The site on this DUF3090 family protein, from an Acidimicrobiia bacterium, posed a mixed chemical problem. A strand offered backbone groups for hydrogen bonding, while the helix beside it presented nonpolar side chains among charged and polar ones. An 83-residue minibinder had to complement both. All structures and effects on binding described here came from computation and were not tested experimentally.

Target sequence: MNLGNVDAFAAGAVGEPGQRTFLVRVVVNDASYWMLLEKQQVQSLAERCLDLLRTNYPLPPEQPADDIGVPEEVIFRVGQIAVGFGDDEYTFQFAPTDPEVASVEFTATPSQVLGMCYQALDSVGKGRKPCPKCGLPMDGESCVACPKENGHRR

Starting binder: GLNVDVEVEYDKENNSWLITVDDYSRKEKNPGGNFEQFVQASLSDVPKEEVVEKFAKQLKRFYPDEKDQKEILEKLKEELKKL

Modelled complex:
Amino acid sequence: MNLGNVDAFAAGAVGEPGQRTFLVRVVVNDASYWMLLEKQQVQSLAERCLDLLRTNYPLPPEQPADDIGVPEEVIFRVGQIAVGFGDDEYTFQFAPTDPEVASVEFTATPSQVLGMCYQALDSVGKGRKPCPKCGLPMDGESCVACPKENGHRR
Amino acid sequence: GLNVDVEVEYDKENNSWLITVDDYSRKEKNPGGNFEQFVQASLSDVPKEEVVEKFAKQLKRFYPDEKDQKEILEKLKEELKKL
């Protein structure tokens, strides 16, 4: 199912702390599509997409995060993700674990991807304390690979 | 040959494997067009000894060439030995 250029692209969690469900939502012509992910998939998607954005410097203009909304029906649990870049646009394919179920494909702008990345990482990082030196979320009381601790340039 | 990096991570909380193939060779072949930068698969409730077989079935969606599949699967085997 190819949705073309999406009007909204959101990734993050819904629900109570400790019982959160991670999702991707895309919107095309007032139709919403929710896909279920694990926390690790959302984190990896956002981290790798942010790396792609940084490789294509300068970063695009920031935009307000798109709303994850209130999911009515999840279309499938995501088993595979493919992400591509070309001609200043990002292409996504989300495929279910069941090979008999059709995948979802769409295109997003660099600004939509950046917004999704920040939203997703914020959702993954909730409940973690920020590092007092660099501001990045910590795993407990330590800041793994702190950019300020090893003489990193600003 | 392919210019790819393969990573594997295990998530204890969800008993799942996350396998990522970062592909630099498709940009080289299609410099002016859209191309996949990475492909990722999640394998839930799969014991370590079945990971390669299960991933191989999913890998065909994005890498139909058997030579490419073999190269990626060998890199996955090497990464799994580190865990």

In the starting model, the binder's third strand paired with the target's backbone from Gly79 to Phe85. Its first two strands faced the target's Glu38, Gln40 and Arg48, and its helix lay over the target's Gln80, Ala82, Gln93 and Ala95. Each step mutated the best design so far and was compared with it.

## Step 1: positions 35 and 36

Phe35 to Ile with Glu36 to Ile, both in the third strand, outperformed the start in silico and was carried forward. Ile35 kept the backbone hydrogen bond to the target's Phe85 but not the packing, and Ile36 gave up Glu36's contact with the target's Ala82. Nearby, binder Asn34 and Gln37 gained packing. Isoleucine's preference for strands may have helped, though neither mutation was tested alone.

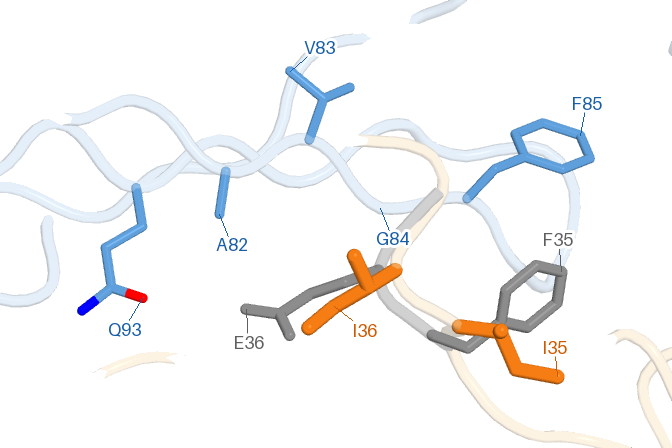
Phe35 to Ile and Glu36 to Ile near target Ala82 to Phe85, with old side chains gray, new ones orange and target residues blue. Only one of the repeated predictions is pictured each time, with dashes for its possible hydrogen bonds; the text counts only contacts that most of the models share.

## Step 2: positions 37 and 40

Gln37 to Glu with Gln40 to Asp scored about level with the best design so far and was not kept. In the third strand, Asp40 added a salt bridge to the target's Arg48, but binder Glu7 lost its own. Glu37 retained its backbone pairing with less packing. The gains and losses may have canceled.

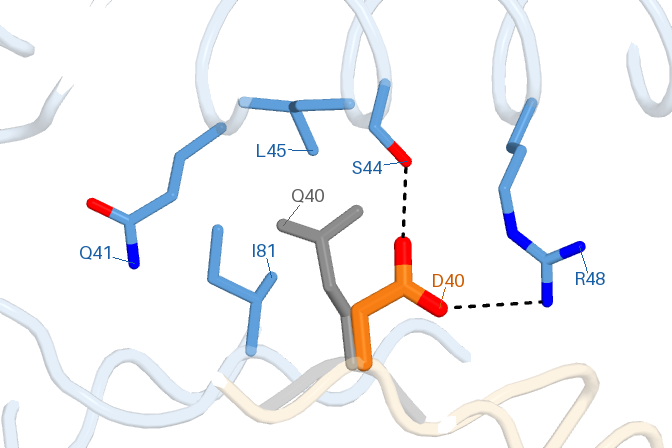
Binder Gln40 to Asp, with target Ser44, Arg48 and Ile81.

## Step 3: position 34

Asn34 to Lys was computed to be favorable and joined the best design so far. In the loop before the third strand, asparagine had contacted the target's Gly84 and Thr91. Lysine extended the packing to the target's Phe85 and Gly86, hydrogen-bonded to the Gly86 backbone and formed a salt bridge with Glu89. Its length and positive tip appeared to suit this acidic edge.

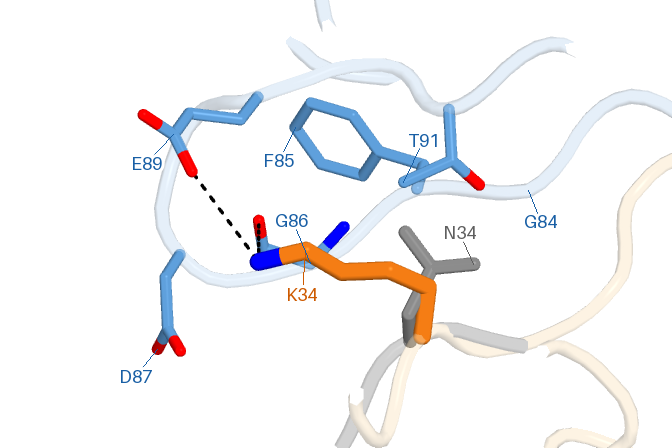
Asn34 to Lys, with target Gly86, Glu89 and Thr91.

## Step 4: positions 18 and 37

Leu18 to Asn with Gln37 to Tyr underperformed badly in silico and was dropped. Leu18, in the second strand, had rested on the target's Gln40, whereas asparagine found no stable partner. Tyr37 reached the target's Tyr90 but stopped packing on Val83 and Gly84. Binder Glu9 and Ser16 also lost hydrogen bonds. Either mutation could have been responsible.

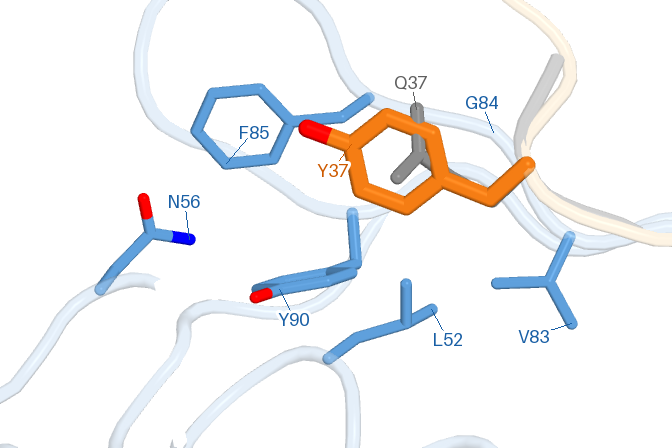
Gln37 to Tyr, with target Leu52, Phe85 and Tyr90.

## Step 5: positions 18 and 61

Leu18 to Ala with Arg61 to Phe scored far below the best design so far and was discarded. The binder shifted on the target. Ala18 no longer packed on the target's Gln40, and helix position 61 moved from the target's Ala95 to Thr91 and Glu105. Binder Glu7 and Glu9 lost their polar contacts, so the disruption extended beyond the mutated sites.

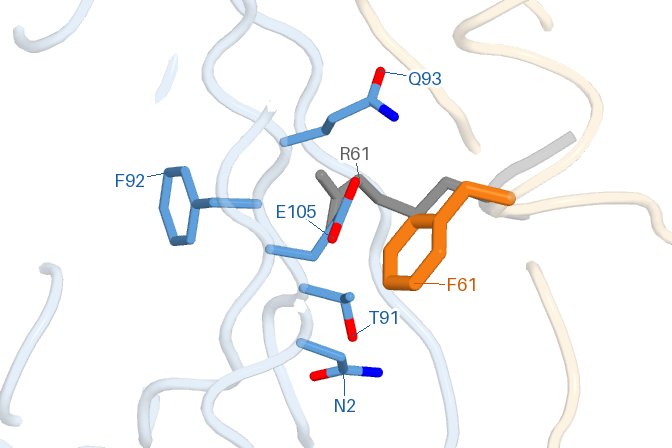
Arg61 to Phe near target Thr91 and Glu105, with the old binder overlaid on the new pose.

## Step 6: position 41

Ala41 to Gly was computed to be strongly unfavorable and was not retained. Alanine had only grazed the target's Gly79 and Gln80, yet with glycine the binder repositioned, and its Glu7 and Glu9 lost their links to the target's Arg48 and Gln40. So little side-chain contact hardly explained the result. Glycine's flexibility may have loosened the pairing strand.

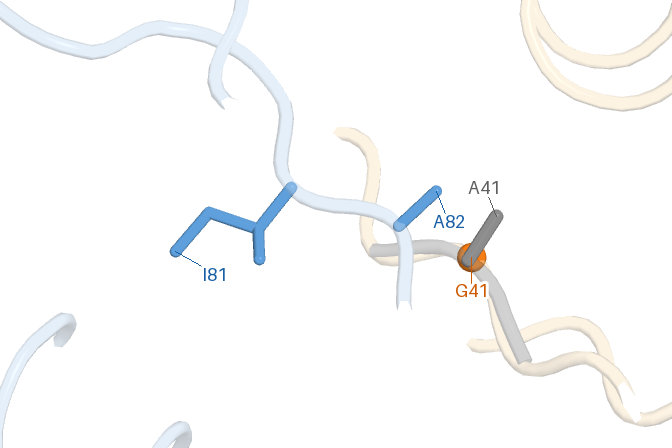
Ala41 to Gly near target Ile81 and Ala82, with the old binder superimposed on the new pose.

## Step 7: position 34

Lys34 to Leu underperformed in silico, so lysine stayed. Leucine packed on the target's Gly84 and Thr91, as asparagine had, but lost the contacts with Phe85 and Gly86 and the salt bridge to Glu89. A nonpolar side chain apparently could not replace lysine's reach and charge.

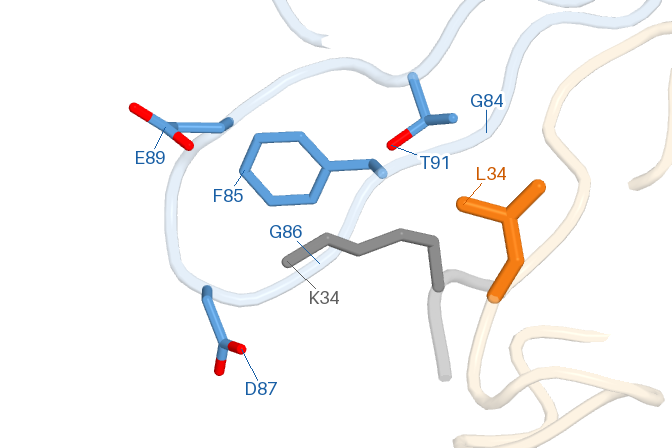
Lys34 to Leu, with target Gly84, Glu89 and Thr91.

## Step 8: positions 42 and 62

Ser42 to Asp with Phe62 to Glu scored below the best design so far and was set aside. Asp42 preserved serine's contacts with the target's Gln41 and Gly79. In the helix, Glu62 kept the target's Ala82 but released Gln80 and Gln93. Binder Glu9 and Ser16 lost hydrogen bonds too. Added negative charge near the target's Glu38, or against nonpolar Ala82, may have been costly.

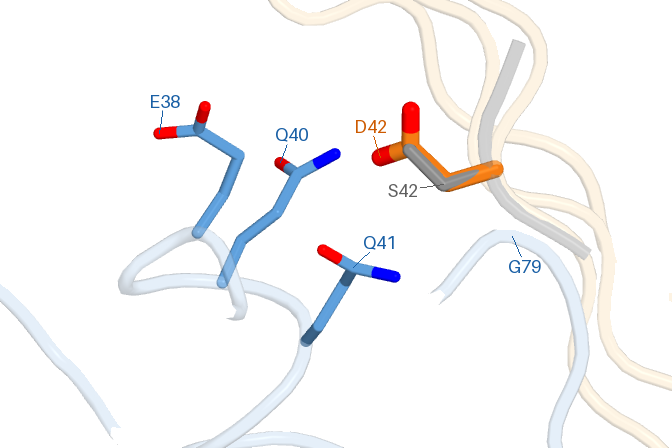
Ser42 to Asp, with target Glu38, Gln41 and Gly79.

## Step 9: positions 9 and 41

Glu9 to Trp with Ala41 to Glu made little computed difference and was not adopted. In the first strand, Trp9 replaced a hydrogen bond to the target's Gln40 with packing. Glu41 gained both kinds of contact with the target's Gln80, while binder Arg61 left the target's Ala95. Both sites seemed to have room for larger side chains.

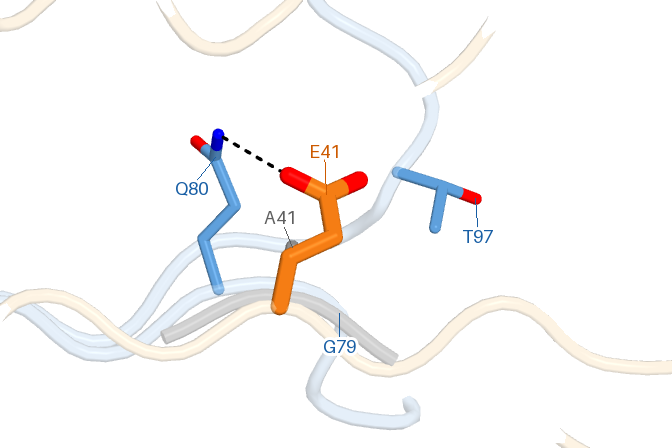
Ala41 to Glu, with target Gly79, Gln80 and Thr97.

## Step 10: positions 36 and 61

Ile36 to Asn with Arg61 to Ile was computed to be highly unfavorable and was abandoned. Position 36 made only faint contact either way. Ile61 lost arginine's packing on the target's Ala95 and gained nothing lasting, and binder Lys34 lost its salt bridge to the target's Glu89. A poorer strand former at 36 and a shorter, uncharged residue at 61 were both plausible causes.

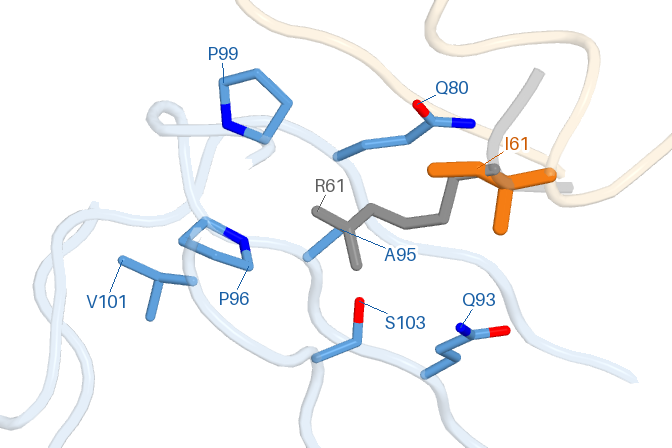
Arg61 to Ile, with target Ala95, Pro96 and Pro99.

## Step 11: position 37

Gln37 to Phe, on its own, scored far below the best design so far and was rejected. Glutamine had packed on the target's Leu52, Val83, Gly84 and Phe85, with a backbone hydrogen bond to Val83. Phenylalanine touched only the target's Ala82, and binder Lys34 was displaced as well. Together with the earlier tyrosine, this suggested that a rigid ring fitted poorly despite the nonpolar surroundings.

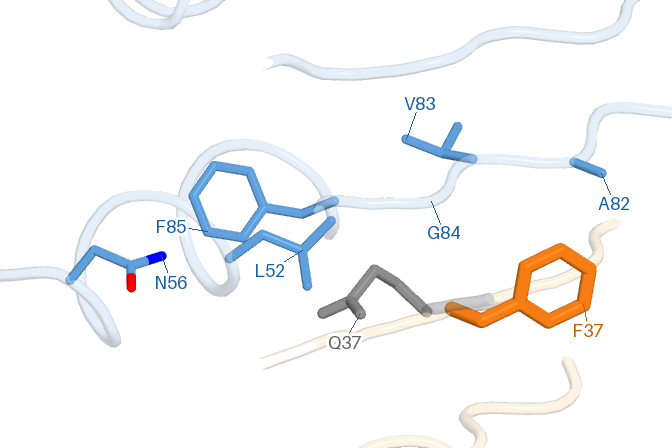
Gln37 to Phe, with target Leu52 and Ala82 to Phe85.

## Step 12: position 9

Glu9 to Asn scored about the same as the best design so far, which stood. The shorter side chain lost the hydrogen bond to the target's Gln40, but binder Ser16 formed one instead. As with tryptophan, glutamate's bond appeared replaceable.

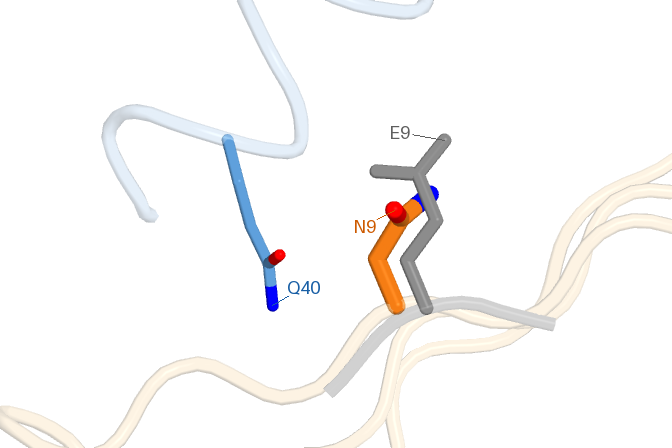
Glu9 to Asn, with target Gln40.

## Step 13: position 7

Glu7 to His was computed to be neutral and was not carried forward. Histidine, in the first strand, only brushed the target's Arg48, where glutamate had made a salt bridge. That bridge seemed dispensable, perhaps because binder Asp22 also paired with the arginine.

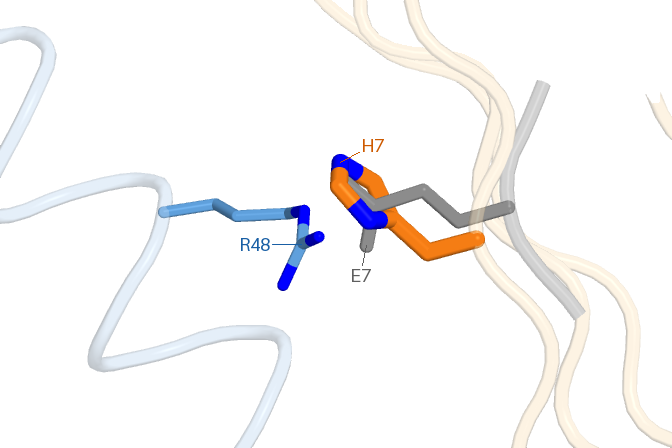
Glu7 to His, with target Arg48.

## Step 14: positions 42 and 61

Ser42 to Asp with Arg61 to Ala underperformed by a wide margin in silico and was dropped. The binder settled in a different position, where Asp42 lacked serine's backbone pairing with the target's Gly79 and Ala61 no longer packed on the target's Ala95. Every replacement of Arg61 had scored far lower, but always alongside another mutation, so its own share remained uncertain.

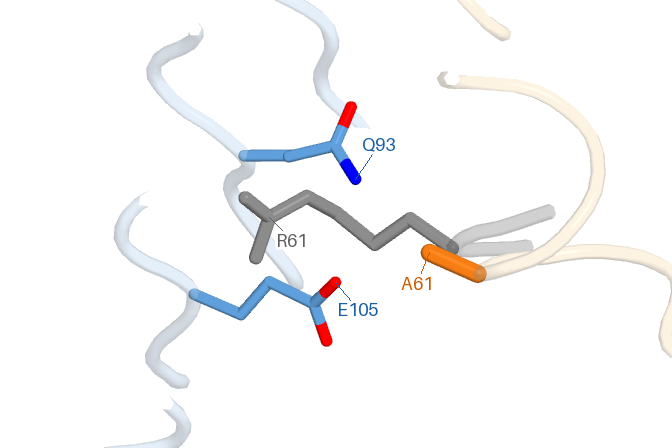
Arg61 to Ala near target Gln93 and Glu105, with the old binder laid over the new pose.

## Step 15: position 38

Phe38 to Asn was computed to be unfavorable, and phenylalanine was retained. From the third strand, the ring had packed against the target's Arg48, Cys49, Leu52 and Val83. Asparagine kept the backbone pairing but no longer reached Cys49 or Leu52. A small polar group probably left this largely nonpolar patch underfilled.

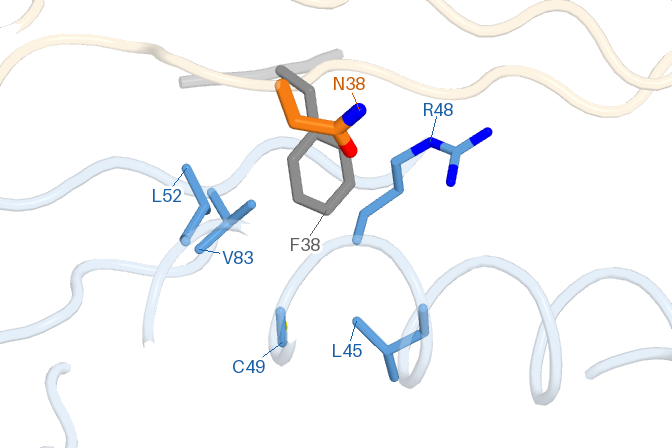
Phe38 to Asn, with target Arg48, Cys49, Leu52 and Val83.

## Step 16: positions 37 and 41

Gln37 to Asp with Ala41 to Gln roughly matched the best design so far in silico and did not replace it. Asp37 packed less but added a hydrogen bond to the target's Phe85 backbone. Binder Gln41 hydrogen-bonded to the target's Gly79 and Gln80, while binder Lys34 lost packing and gained a salt bridge with the target's Glu105. The new polar contacts brought no net predicted gain.

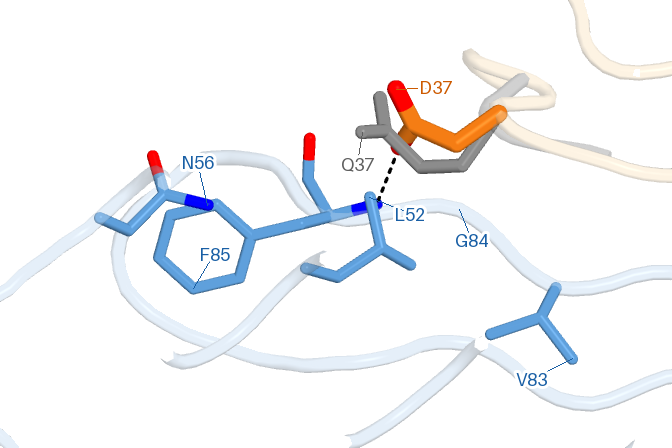
Gln37 to Asp, with target Leu52, Gly84 and Phe85.

## Step 17: positions 36 and 62

Ile36 to Val with Phe62 to Val scored above the best design so far and took its place. Val36, like isoleucine, hardly touched the target. Val62 kept only the target's Ala82, giving up Gln80 and Gln93, but binder Val39 and Ala41 now packed on Gln80, and binder Lys57 reached the target's Pro99. A smaller residue may have let the helix settle closer. Glu62 had lost the same contacts in a lower-scoring pair, so staying nonpolar may also have mattered. Neither valine was tested separately.

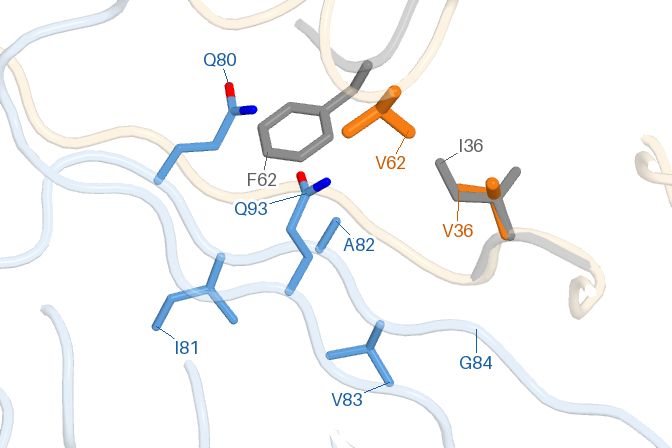
Phe62 to Val and Ile36 to Val, with target Gln80, Ala82, Val83 and Gln93.

## Step 18: positions 38 and 39

Phe38 to Val with Val39 to Trp was computed to be very unfavorable and was not kept. Val38, like asparagine earlier, fell short of the target's Cys49 and Leu52. Trp39 hydrogen-bonded to the target's Gln80 but lost valine's packing on Ala82, and binder Gln37 lost its backbone bond to the target's Val83. An underfilled patch and a bulky neighbor could each have disturbed the strand.

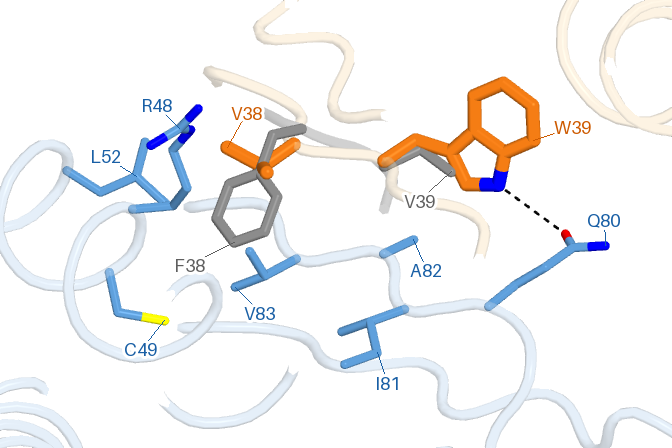
Phe38 to Val and Val39 to Trp, with target Cys49, Leu52, Gln80 and Ala82.

## What the predictions favored

The best design overall came from step 17 and carried Lys34, Ile35, Val36 and Val62. It scored far above the start, and its interface was predicted with confidence.

Final binder: GLNVDVEVEYDKENNSWLITVDDYSRKEKNPGGKIVQFVQASLSDVPKEEVVEKFAKQLKRVYPDEKDQKEILEKLKEELKKL

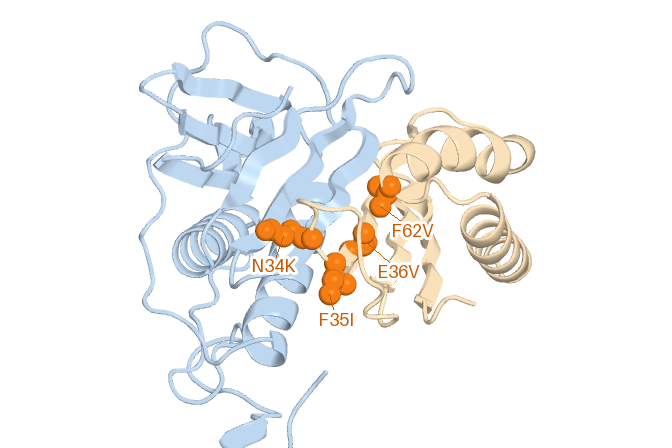
The final complex, with the target pale blue, the binder pale orange and side chains that differ from the start as orange spheres.

The predictions favored a binder strand paired with the target's Gly79 to Phe85 through positions 35, 37, 38, 40 and 42, with beta-branched residues at 35 and 36. Position 38 did best with a large nonpolar side chain against the target's Cys49, Leu52 and Val83, and position 34 with lysine reaching the target's Glu89. Position 37 suited glutamine and, in paired mutations, tolerated acids. Less certainly, since they were never changed alone, the models favored Leu18 on the target's Gln40, Val39 and Val62 on its Ala82, Ser42 beside its Gln41, and Arg61, which finally hydrogen-bonded to the target's backbone at Asp98, Pro99 and Val101. Binder positions 7 and 9 were permissive. The models argued against glycine at 41, aromatic rings at 37, smaller residues at 38 and leucine at 34.